# Nanobody design against a methyltransferase type 11 domain-containing protein

The target is a methyltransferase type 11 domain-containing protein.

Target sequence: MDLSHYRASSAERERAGSLLSLIPAAGKLALDIGARDGHFSLLLAERFDRVIALDLTLPRISHPRVECVAGNAAALPYEDNAIDLVFCAEVLEHIPPPLLSRVCGELERVCRGTLVIGVPYKQDLRFGRTTCYTCRQTNPPWGHVNSFDEQRLAQLFPLCSVRTVAFAGQTTERTNALSAWLMDRAGNPYGTYVQEEPCVHCGSKLLPPPERSIAQKVLTRLAFWTRRFSDSSRPRGNWIHMAFSKAGAPPPQNREAMAHSTNGQIPGVLQ

Starting nanobody, numbered sequentially: DVQLVESGGGLVQPGGSLRLSCAASESPLSRYEMAWYRQGPGEQRELVAVIDVFGKTDYADSVKGRFTISRDNAKNMVYLLMSNLRPEDTAVYYCNRYGYEPWGQGTQVTVSS

In silico complex, binder last:
């Protein structure tokens, strides 16, 4: 029995459960950014009358409530405040840094109610690097080009209030500049080569590393030893999930049963 | 998961001040946008003040300038400082995570001479 597959499935269920706990119980229109295989689009369709599943490559999802759209999150074809739930999980860490503010601005612009973001938490992009043996450049783990914490995420959505901060999973992954440098010199033999994302520099598929030389074996032992001098061994959340409320959105507190209600007036809205 | 206990209510004269407290027993309030609501006799529950995870605040027009919501994440507490109280502020006051159930028991504030 392959316990690693079972463990990945268990971690994936925890991540999905955490994200689902941040989503309104019901609503009219949801937008799933980076929908890919449609896993979350189908889950959202259990709660929303209509779900837009958006990805750069047209998603292939067969469900009466799900509309598949090929599109770019940097230029969403929707009006201001048109979407009740904007859902964006495991996307922002891949967005090229020059485009990040533009993408986040579009998510915020089209949202009228709730915005849910899920990303790796305080990921040290020096841990788990790969070496592309086509172009010899080093790559971040999983193709992640951005690292986030609570403050950085909040600053990307200045027109929203932060409703909830939640964490899923655990990690003790730690490194430092010396250990990462030694691992780079050793050819990054323990990097995330199973990732689907190509080399960020040349676009080639990342291949498994070759057998290590004796010098590389020594460097990897030194790299592991020097990790002792990293700043923390305490477990931390592996993912951060944040729910935002768009400014002026009605408070659903007395409307927890809004699983079946419309977007009508809610008494007690701040004016 | 989170249980909230409101306290600090009581009887006070018009123009007086009162500080309400909201304590949580087993979950960090620091991860939630928090709100104070109130419900007067025969009235619907009314949102009074909101404070987000980062301390950004907003208030109902009827209390703006007189009430102050605050949080102390180290003590896992949320407060409502009420100043210049009026008879129309008489209500049961509830602390809640904004957008979540259930409601607590509330704390009674009575403004009367």
């Amino acid at each position: 029995m392959d316990l690693s597959h079972y463990r990945a499935s268990s971690a994936e269920r925890e991540r999905a459960g955490s994200l689902l706990s941040l989503i309104p119980a019901a609503g009219k229109l949801a937008l799933d950014i980076g929908a890919r295989d449609g896993h979350f689009s189908l889950l959202l369709a259990e709660r929303f009358d209509r779900v837009i599943a958006l990805d750069l490559t047209l998603p292939r999802i067969s469900h009466p409530r799900v509309e598949c759209v090929a599109g770019n999150a940097a230029a969403l074809p929707y009006e201001d405040n048109a979407i009740d739930l904007v859902f964006c999980a495991e996307v922002l860490e891949h967005i090229p840094p020059p485009l990040l503010s533009r993408v986040c601005g579009e998510l915020e612009r089209v949202c009228r109610g709730t915005l849910v973001i899920g990303v790796p938490y305080k990921q040290d992009l020096r841990f788990g690097r790969t070496t592309c043996y086509t172009c010899r450049q080093t790559n971040p783990p999983w193709g992640h080009v951005n690292s986030f914490d609570e403050q950085r995420l909040a600053q990307l959505f200045p027109l929203c209030s932060v409703r909830t901060v939640a964490f899923a999973g655990q990690t003790t992954e730690r490194t430092n500049a010396l250990s990462a440098w030694l691992m780079d010199r050793a050819g990054n033999p323990y990097g995330t080569y199973v990732q689907e994302e190509p080399c960020v520099h040349c676009g080639s598929k990342l291949l498994p590393p070759p057998e290590r030389s004796i010098a590389q074996k020594v460097l990897t032992r030194l790299a592991f030893w020097t990790r002792r001098f990293s700043d923390s061994s305490r477990p931390r959340g592996n993912w951060i999930h944040m729910a935002f409320s768009k400014a002026g959105a009605p408070p659903p507190q007395n409307r927890e049963a809004m699983a079946h209600s419309t977007n009508g007036q809610i008494p007690g809205v701040l004016q | 998961d989170v249980q909230l206990v409101e306290s600090g209510g009581g009887l006070v004269q018009p123009g007086g001040s009162l500080r309400l407290s909201c304590a949580a027993s087993e979950s960090p309030l620091s991860r939630y946008e928090m709100a104070w609501y109130r419900q007067g006799p025969g009235e619907q529950r009314e949102l009074v003040a909101v404070i987000d995870v980062f301390g950004k605040t907003d208030y109902a027009d009827s209390v703006k300038g007189r009430f102050t919501i605050s949080r102390d994440n180290a003590k896992n507490m949320v407060y409502l400082l009420m100043s210049n109280l009026r008879p129309e502020d008489t209500a049961v006051y509830y602390c809640n995570r904004y957008g979540y159930e259930p409601w607590g028991q509330g704390t009674q504030v009575t403004v009367s001479s």

All structures and shifts in binding described here come from a computer model assessing predicted interfaces, not from measurements.

## The target's strand and the binder loops along it

Step 1 makes E33Y and Y98W in the binder. Glu33 in CDR1 hydrogen-bonds to target Ser161 and lies against Arg163, pairing with its backbone. Tyr98 in CDR3 rests on target Pro251. Predicted binding is much weaker, and the model cannot place the variant reliably. Either larger ring may crowd the interface.

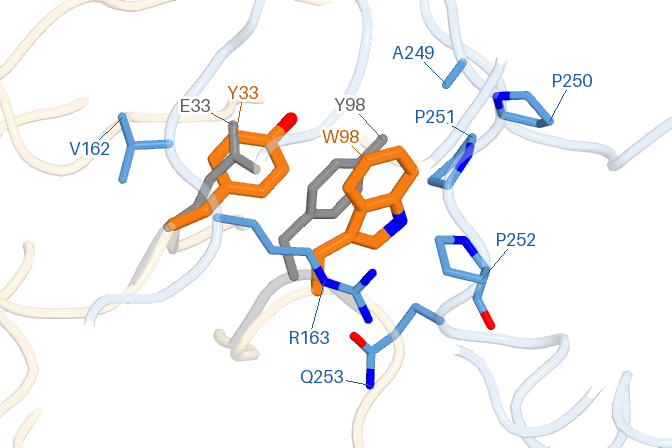
E33Y and Y98W overlaid on the earlier pose near target Arg163 and Pro251, with old side chains gray, new ones orange and target residues blue. Each close-up shows one of several predicted models, with close polar atoms joined by dashes; the text goes by what most predictions agree on, which may be fewer bonds.

Step 2 returns to the starting design for V53F and Y98G. Binder Val53 in CDR2 pairs backbones with target Val162 and touches Val162 and Val165, while Tyr98 meets Pro251. The variant ranks far lower, with no dependable binding geometry. Phenylalanine may be too big here, though losing the tyrosine ring could also matter.

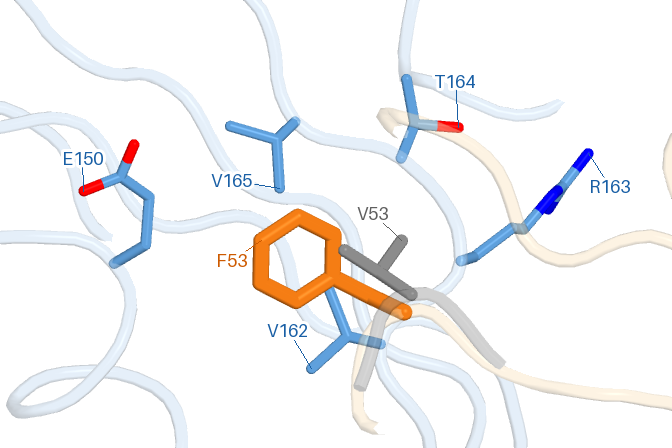
V53F overlaid on the earlier pose beside target Val162 and Val165.

Step 3 tries R31L and K56D. Binder Arg31 in CDR1 forms a backbone hydrogen bond with target Val165 and leans on Phe167. Lys56 in CDR2 hydrogen-bonds to the backbone of target Cys160. This pair comes out behind in the prediction, and its placement is uncertain. Aspartate cannot donate a hydrogen bond as lysine does, which may contribute.

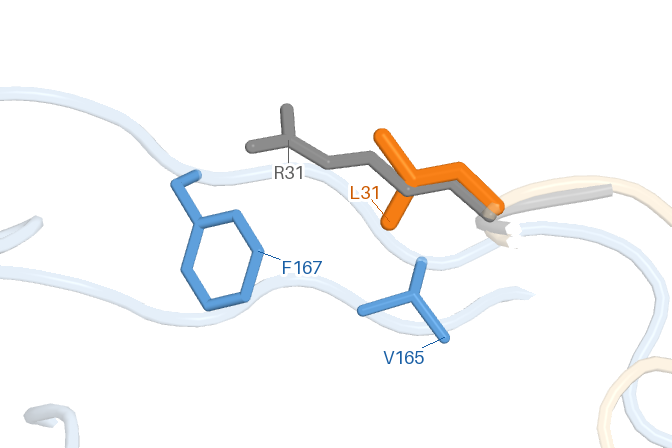
R31L overlaid on the earlier pose near target Val165 and Phe167.

Step 4 combines Y32F and Y98D, at binder tyrosines touching target Thr164 and Pro251 respectively. Predicted binding is essentially unchanged, so the starting design remains the current lead. In a shifted pose, Phe32 still meets Thr164, suggesting the hydroxyl is dispensable. Asp98 trades the proline contact for a salt bridge with target Arg163, with no net gain for the pair.

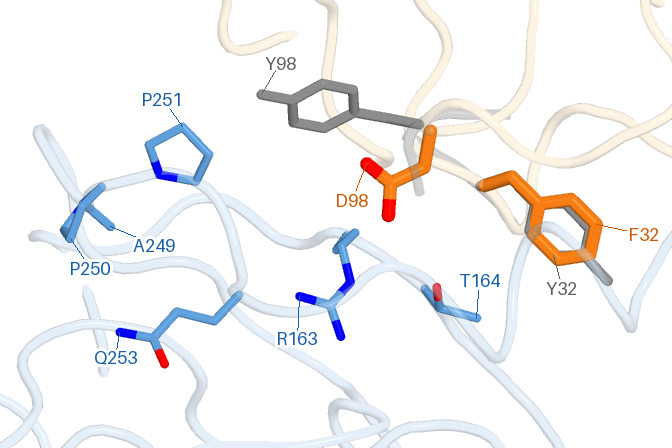
Y98D and Y32F with target Arg163, Thr164 and Pro251.

Step 5 makes R31K and K56N, revisiting the binder residues that contact target Val165 and Phe167, and the Cys160 backbone. The design ranks far lower and has no trustworthy placement. Lysine keeps the charge at 31 but lacks the flat guanidinium group that suits aromatic rings, and asparagine has less reach than Lys56. Either could be responsible.

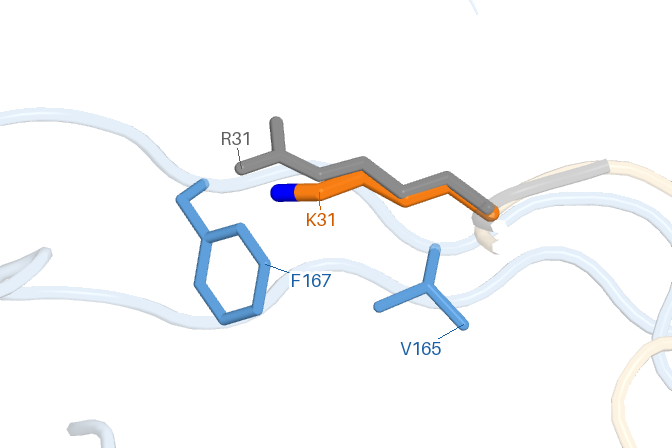
R31K overlaid on the earlier pose near target Val165 and Phe167.

Step 6 introduces E33M and Y100F. Binder Glu33 engages target Ser161 and Arg163, and Tyr100 in CDR3 hydrogen-bonds to Thr164. Predicted binding is much stronger, and this becomes the current lead. The binder repositions, with Met33 lying against Ser161 and Arg163 and keeping the backbone bond. Phe100 only grazes target Ser21 and Thr164. Flexible, nonpolar methionine may cover the strand without the cost of burying a charge, but the two changes share the credit.

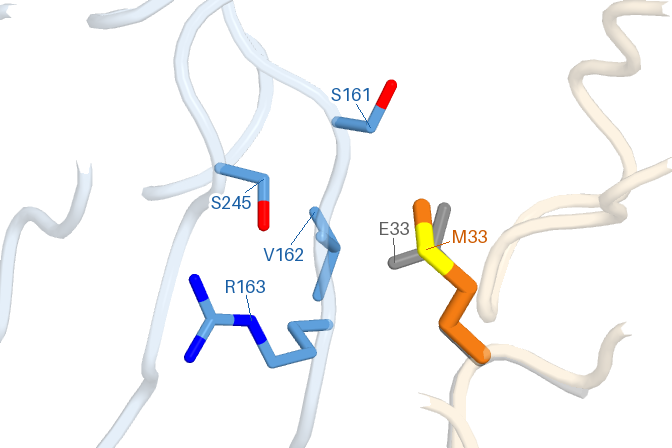
E33M with target Ser161, Val162 and Arg163.

## The strand and the proline-rich loop

Step 7 adds R31A, Y32L and Y98R to the new lead. Binder Arg31 contacts target Val165 and Phe167, Tyr32 sits on Thr164, and Tyr98 now touches both Arg163 and Pro251. The variant falls far behind in the prediction, with no convincing bound arrangement. Plausibly, the CDR1 changes remove useful surface while Arg98 brings a positive charge close to Arg163.

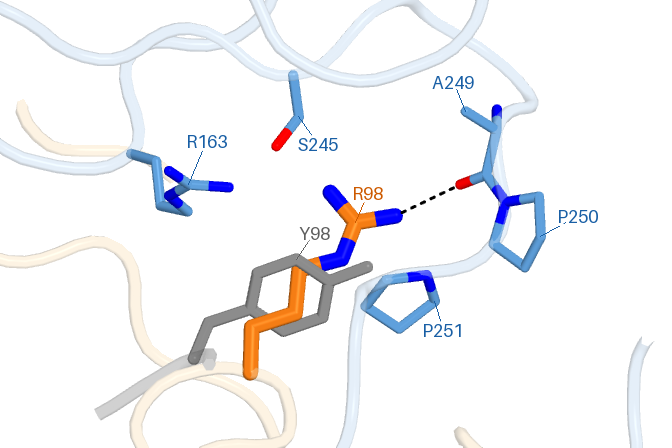
Y98R near target Arg163 and Pro251.

Step 8 tests D52L and G99L. Binder Asp52 in CDR2 touches target Ser161 and hydrogen-bonds to the Val162 backbone, while Gly99 in CDR3 just brushes Pro252. Predicted binding is far weaker, and the model settles on no reliable complex. Leucine's side chain cannot hydrogen-bond at 52, and its bulk may be awkward at 99.

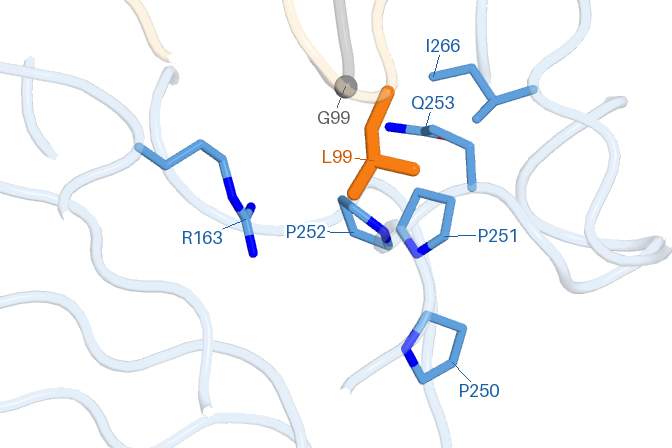
G99L overlaid on the earlier pose near target Pro251 and Pro252.

Step 9 pairs R31K with G99A, changing the binder residue against target Val165 and Phe167 and the one skimming Pro252. It ranks lower than the current lead. The pose moves, and Ala99 gains contact with Pro251 and Pro252. Lys31 keeps the backbone bond to Val165 but loses Phe167. That loss may outweigh the gain, although alanine could also constrain CDR3.

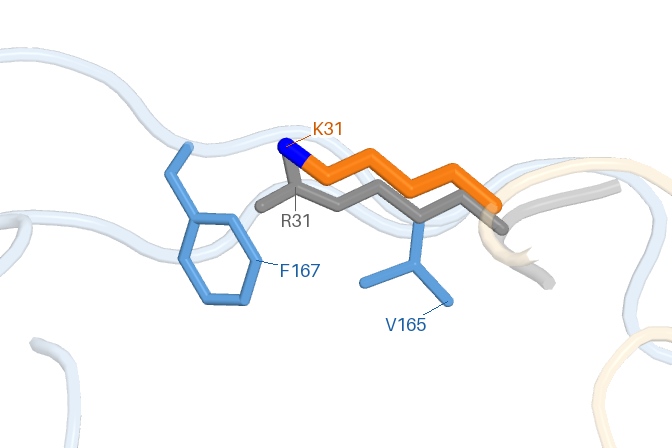
R31K with target Val165 and Phe167.

## The helix and the neighboring strand

Step 10 makes Y32W and F54G. Binder Tyr32 touches target Thr164. Phe54 in CDR2 fits against Glu150, Gln151 and Ala154 of a target helix, and against Val162 on the strand. The design ranks far lower, without a credible placement. Glycine probably leaves that patch uncovered, and tryptophan may be oversized at 32.

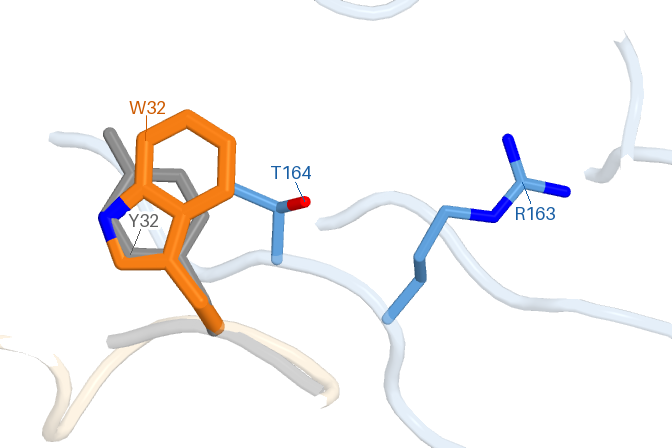
Y32W overlaid on the earlier pose near target Arg163 and Thr164.

Step 11 brings together R31L, D52S and F100G. Binder Arg31 meets target Val165 and Phe167, Asp52 meets Ser161 and Val162, and Phe100 lightly touches Ser21 and Thr164. Predicted binding is much weaker. In the altered pose, Leu31 holds Val165 but misses Phe167, Ser52 loses the hydrogen bond to Val162, and Gly100 makes no lasting contact. Binder Met33 also leaves Ser161, so the grip seems to loosen along the strand.

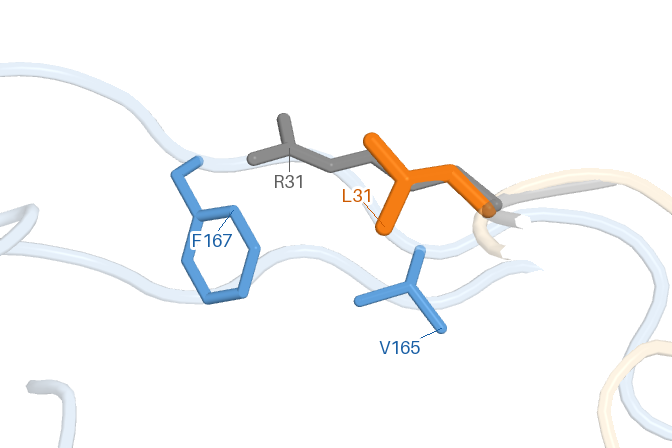
R31L with target Val165 and Phe167.

Step 12 tries Y32P and D52N, replacing the binder's ring on target Thr164 and its hydrogen bond partner for the Val162 backbone. The variant comes out far behind in the prediction, its position unresolved. Proline could distort CDR1 between residues that pair with the target backbone. Asparagine matches aspartate in size but may be a poorer hydrogen bond acceptor.

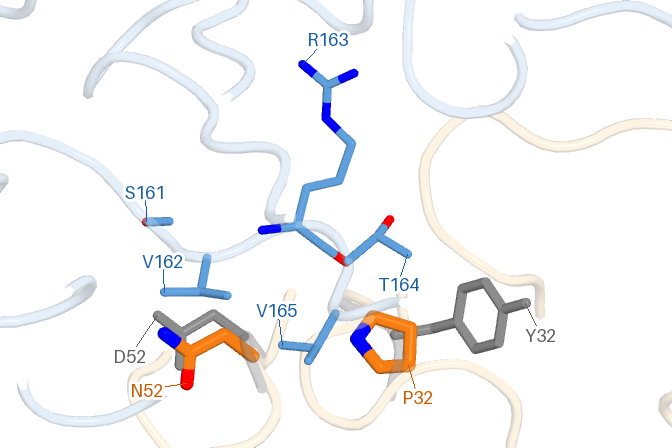
D52N and Y32P overlaid on the earlier pose along target Ser161 to Val165.

Step 13 makes F54M, G99D and E101Y. Binder Phe54 covers the helix patch and Val162, while Gly99 and its CDR3 neighbor Glu101 have only glancing contacts with target Pro252 and Thr262 respectively. Predicted binding is stronger, and all three changes enter the current lead. With the binder resettled, Met54 keeps the same partners, Asp99 rests on Pro251, and Tyr101 reaches target His260. Binder Tyr98 lets go of Arg163. The added loop contacts may help, and position 54 apparently needs no aromatic ring.

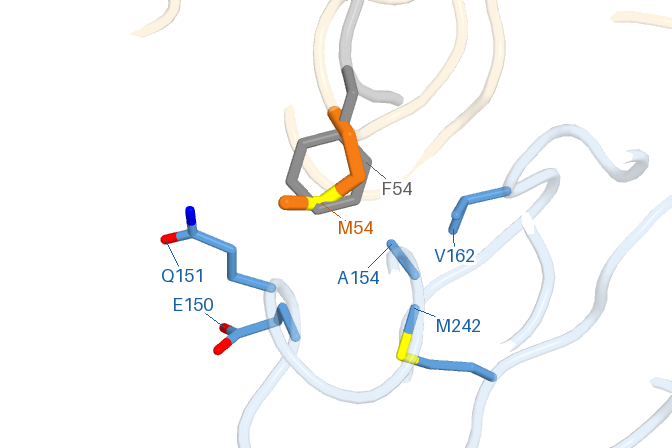
F54M with target Glu150, Gln151, Ala154 and Val162.

Step 14 applies D52S and V53F to that lead. Binder Asp52 touches target Ser161 and Val162 and bonds to the latter's backbone. Val53 pairs with that backbone too, nestled among Val162, Thr164 and Val165. The design ranks far lower and cannot be placed with confidence. Both changes appeared in earlier large losses, consistent with a tight fit here, though neither is tested alone.

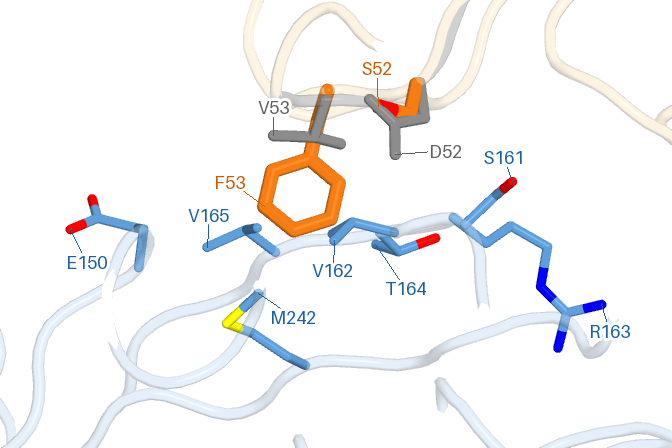
V53F and D52S overlaid on the earlier pose along target Ser161 to Val165.

## The target's C-terminal region

Step 15 makes D58A and Y101T. Binder Asp58 in CDR2, originally against target Leu270, now has no consistent partner, while Tyr101 lies on His260. The pair comes out ahead in the prediction and becomes the current lead. After a change in pose, Ala58 touches target Gly268, and Thr101 only skims Asn254 and Glu256. Binder Lys56 loses a hydrogen bond it had by then made to the target's Pro158 backbone. A small, uncharged residue at 58 may let the target's tail approach, but the contacts do not clearly explain the gain.

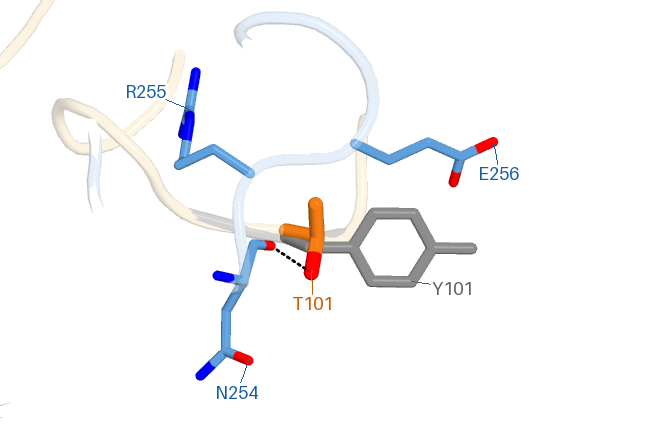
Y101T near target Asn254, Arg255 and Glu256, with the old binder overlaid on the new pose.

Step 16 tests Y32H, A58M and D99N. Binder Tyr32 contacts target Thr164, Ala58 contacts Gly268, and Asp99 now sits against Pro251 and Pro252. Predicted binding is weaker, so the current lead stays. As the binder moves, Met58 reaches Leu270 and Lys56 regains its Pro158 bond. However, His32 only brushes Arg163 and Thr164, and Asn99 has no persistent contact. Those losses may outweigh the gains.

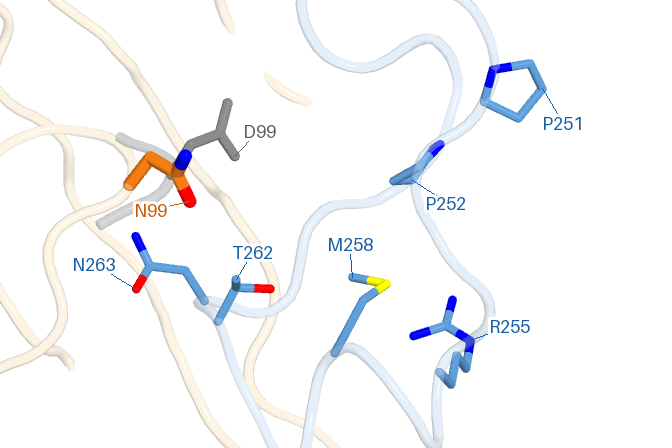
D99N near target Pro251, Pro252 and Arg255.

## What this target wants from a binder

The best design is the one from step 15, carrying E33M, F54M, D58A, G99D, Y100F and E101T. It ranks far higher than the start, and its predicted interface is confident.

Final sequence: DVQLVESGGGLVQPGGSLRLSCAASESPLSRYMMAWYRQGPGEQRELVAVIDVMGKTAYADSVKGRFTISRDNAKNMVYLLMSNLRPEDTAVYYCNRYDFTPWGQGTQVTVSS

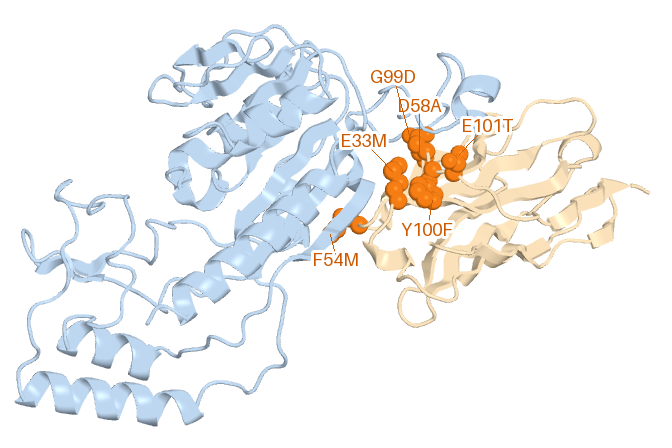
The whole final complex, with the target pale blue, the binder pale orange and side chains that differ from the start as orange spheres.

Changes always came in groups, so preferences at single positions are inferences. The predictions favor a binder that follows the target strand from Cys160 to Phe167, with binder residues 31, 33 and 53 pairing with the backbones of Val165, Arg163 and Val162.

Along that strand, they favor arginine at binder position 31 against Phe167, tyrosine or perhaps phenylalanine at 32 against Thr164, and methionine at 33 across Ser161 and Arg163. In CDR2, they favor Asp52 and Lys56 for hydrogen bonds to the target backbone, compact valine at 53, and a sizable nonpolar residue at 54 against the helix. Toward the target's tail, the preferred combination has small Ala58 against Gly268 and Asp99 against Pro251 and Pro252. Phe100 and Thr101 accompany gains without being major contacts.

The predictions argue against replacing binder Arg31, Asp52 or Lys56, even conservatively, against a bulky ring at 53, and against stripping 54 to glycine. A new salt bridge or extra contact does not necessarily raise predicted binding, especially when the hold on the strand suffers.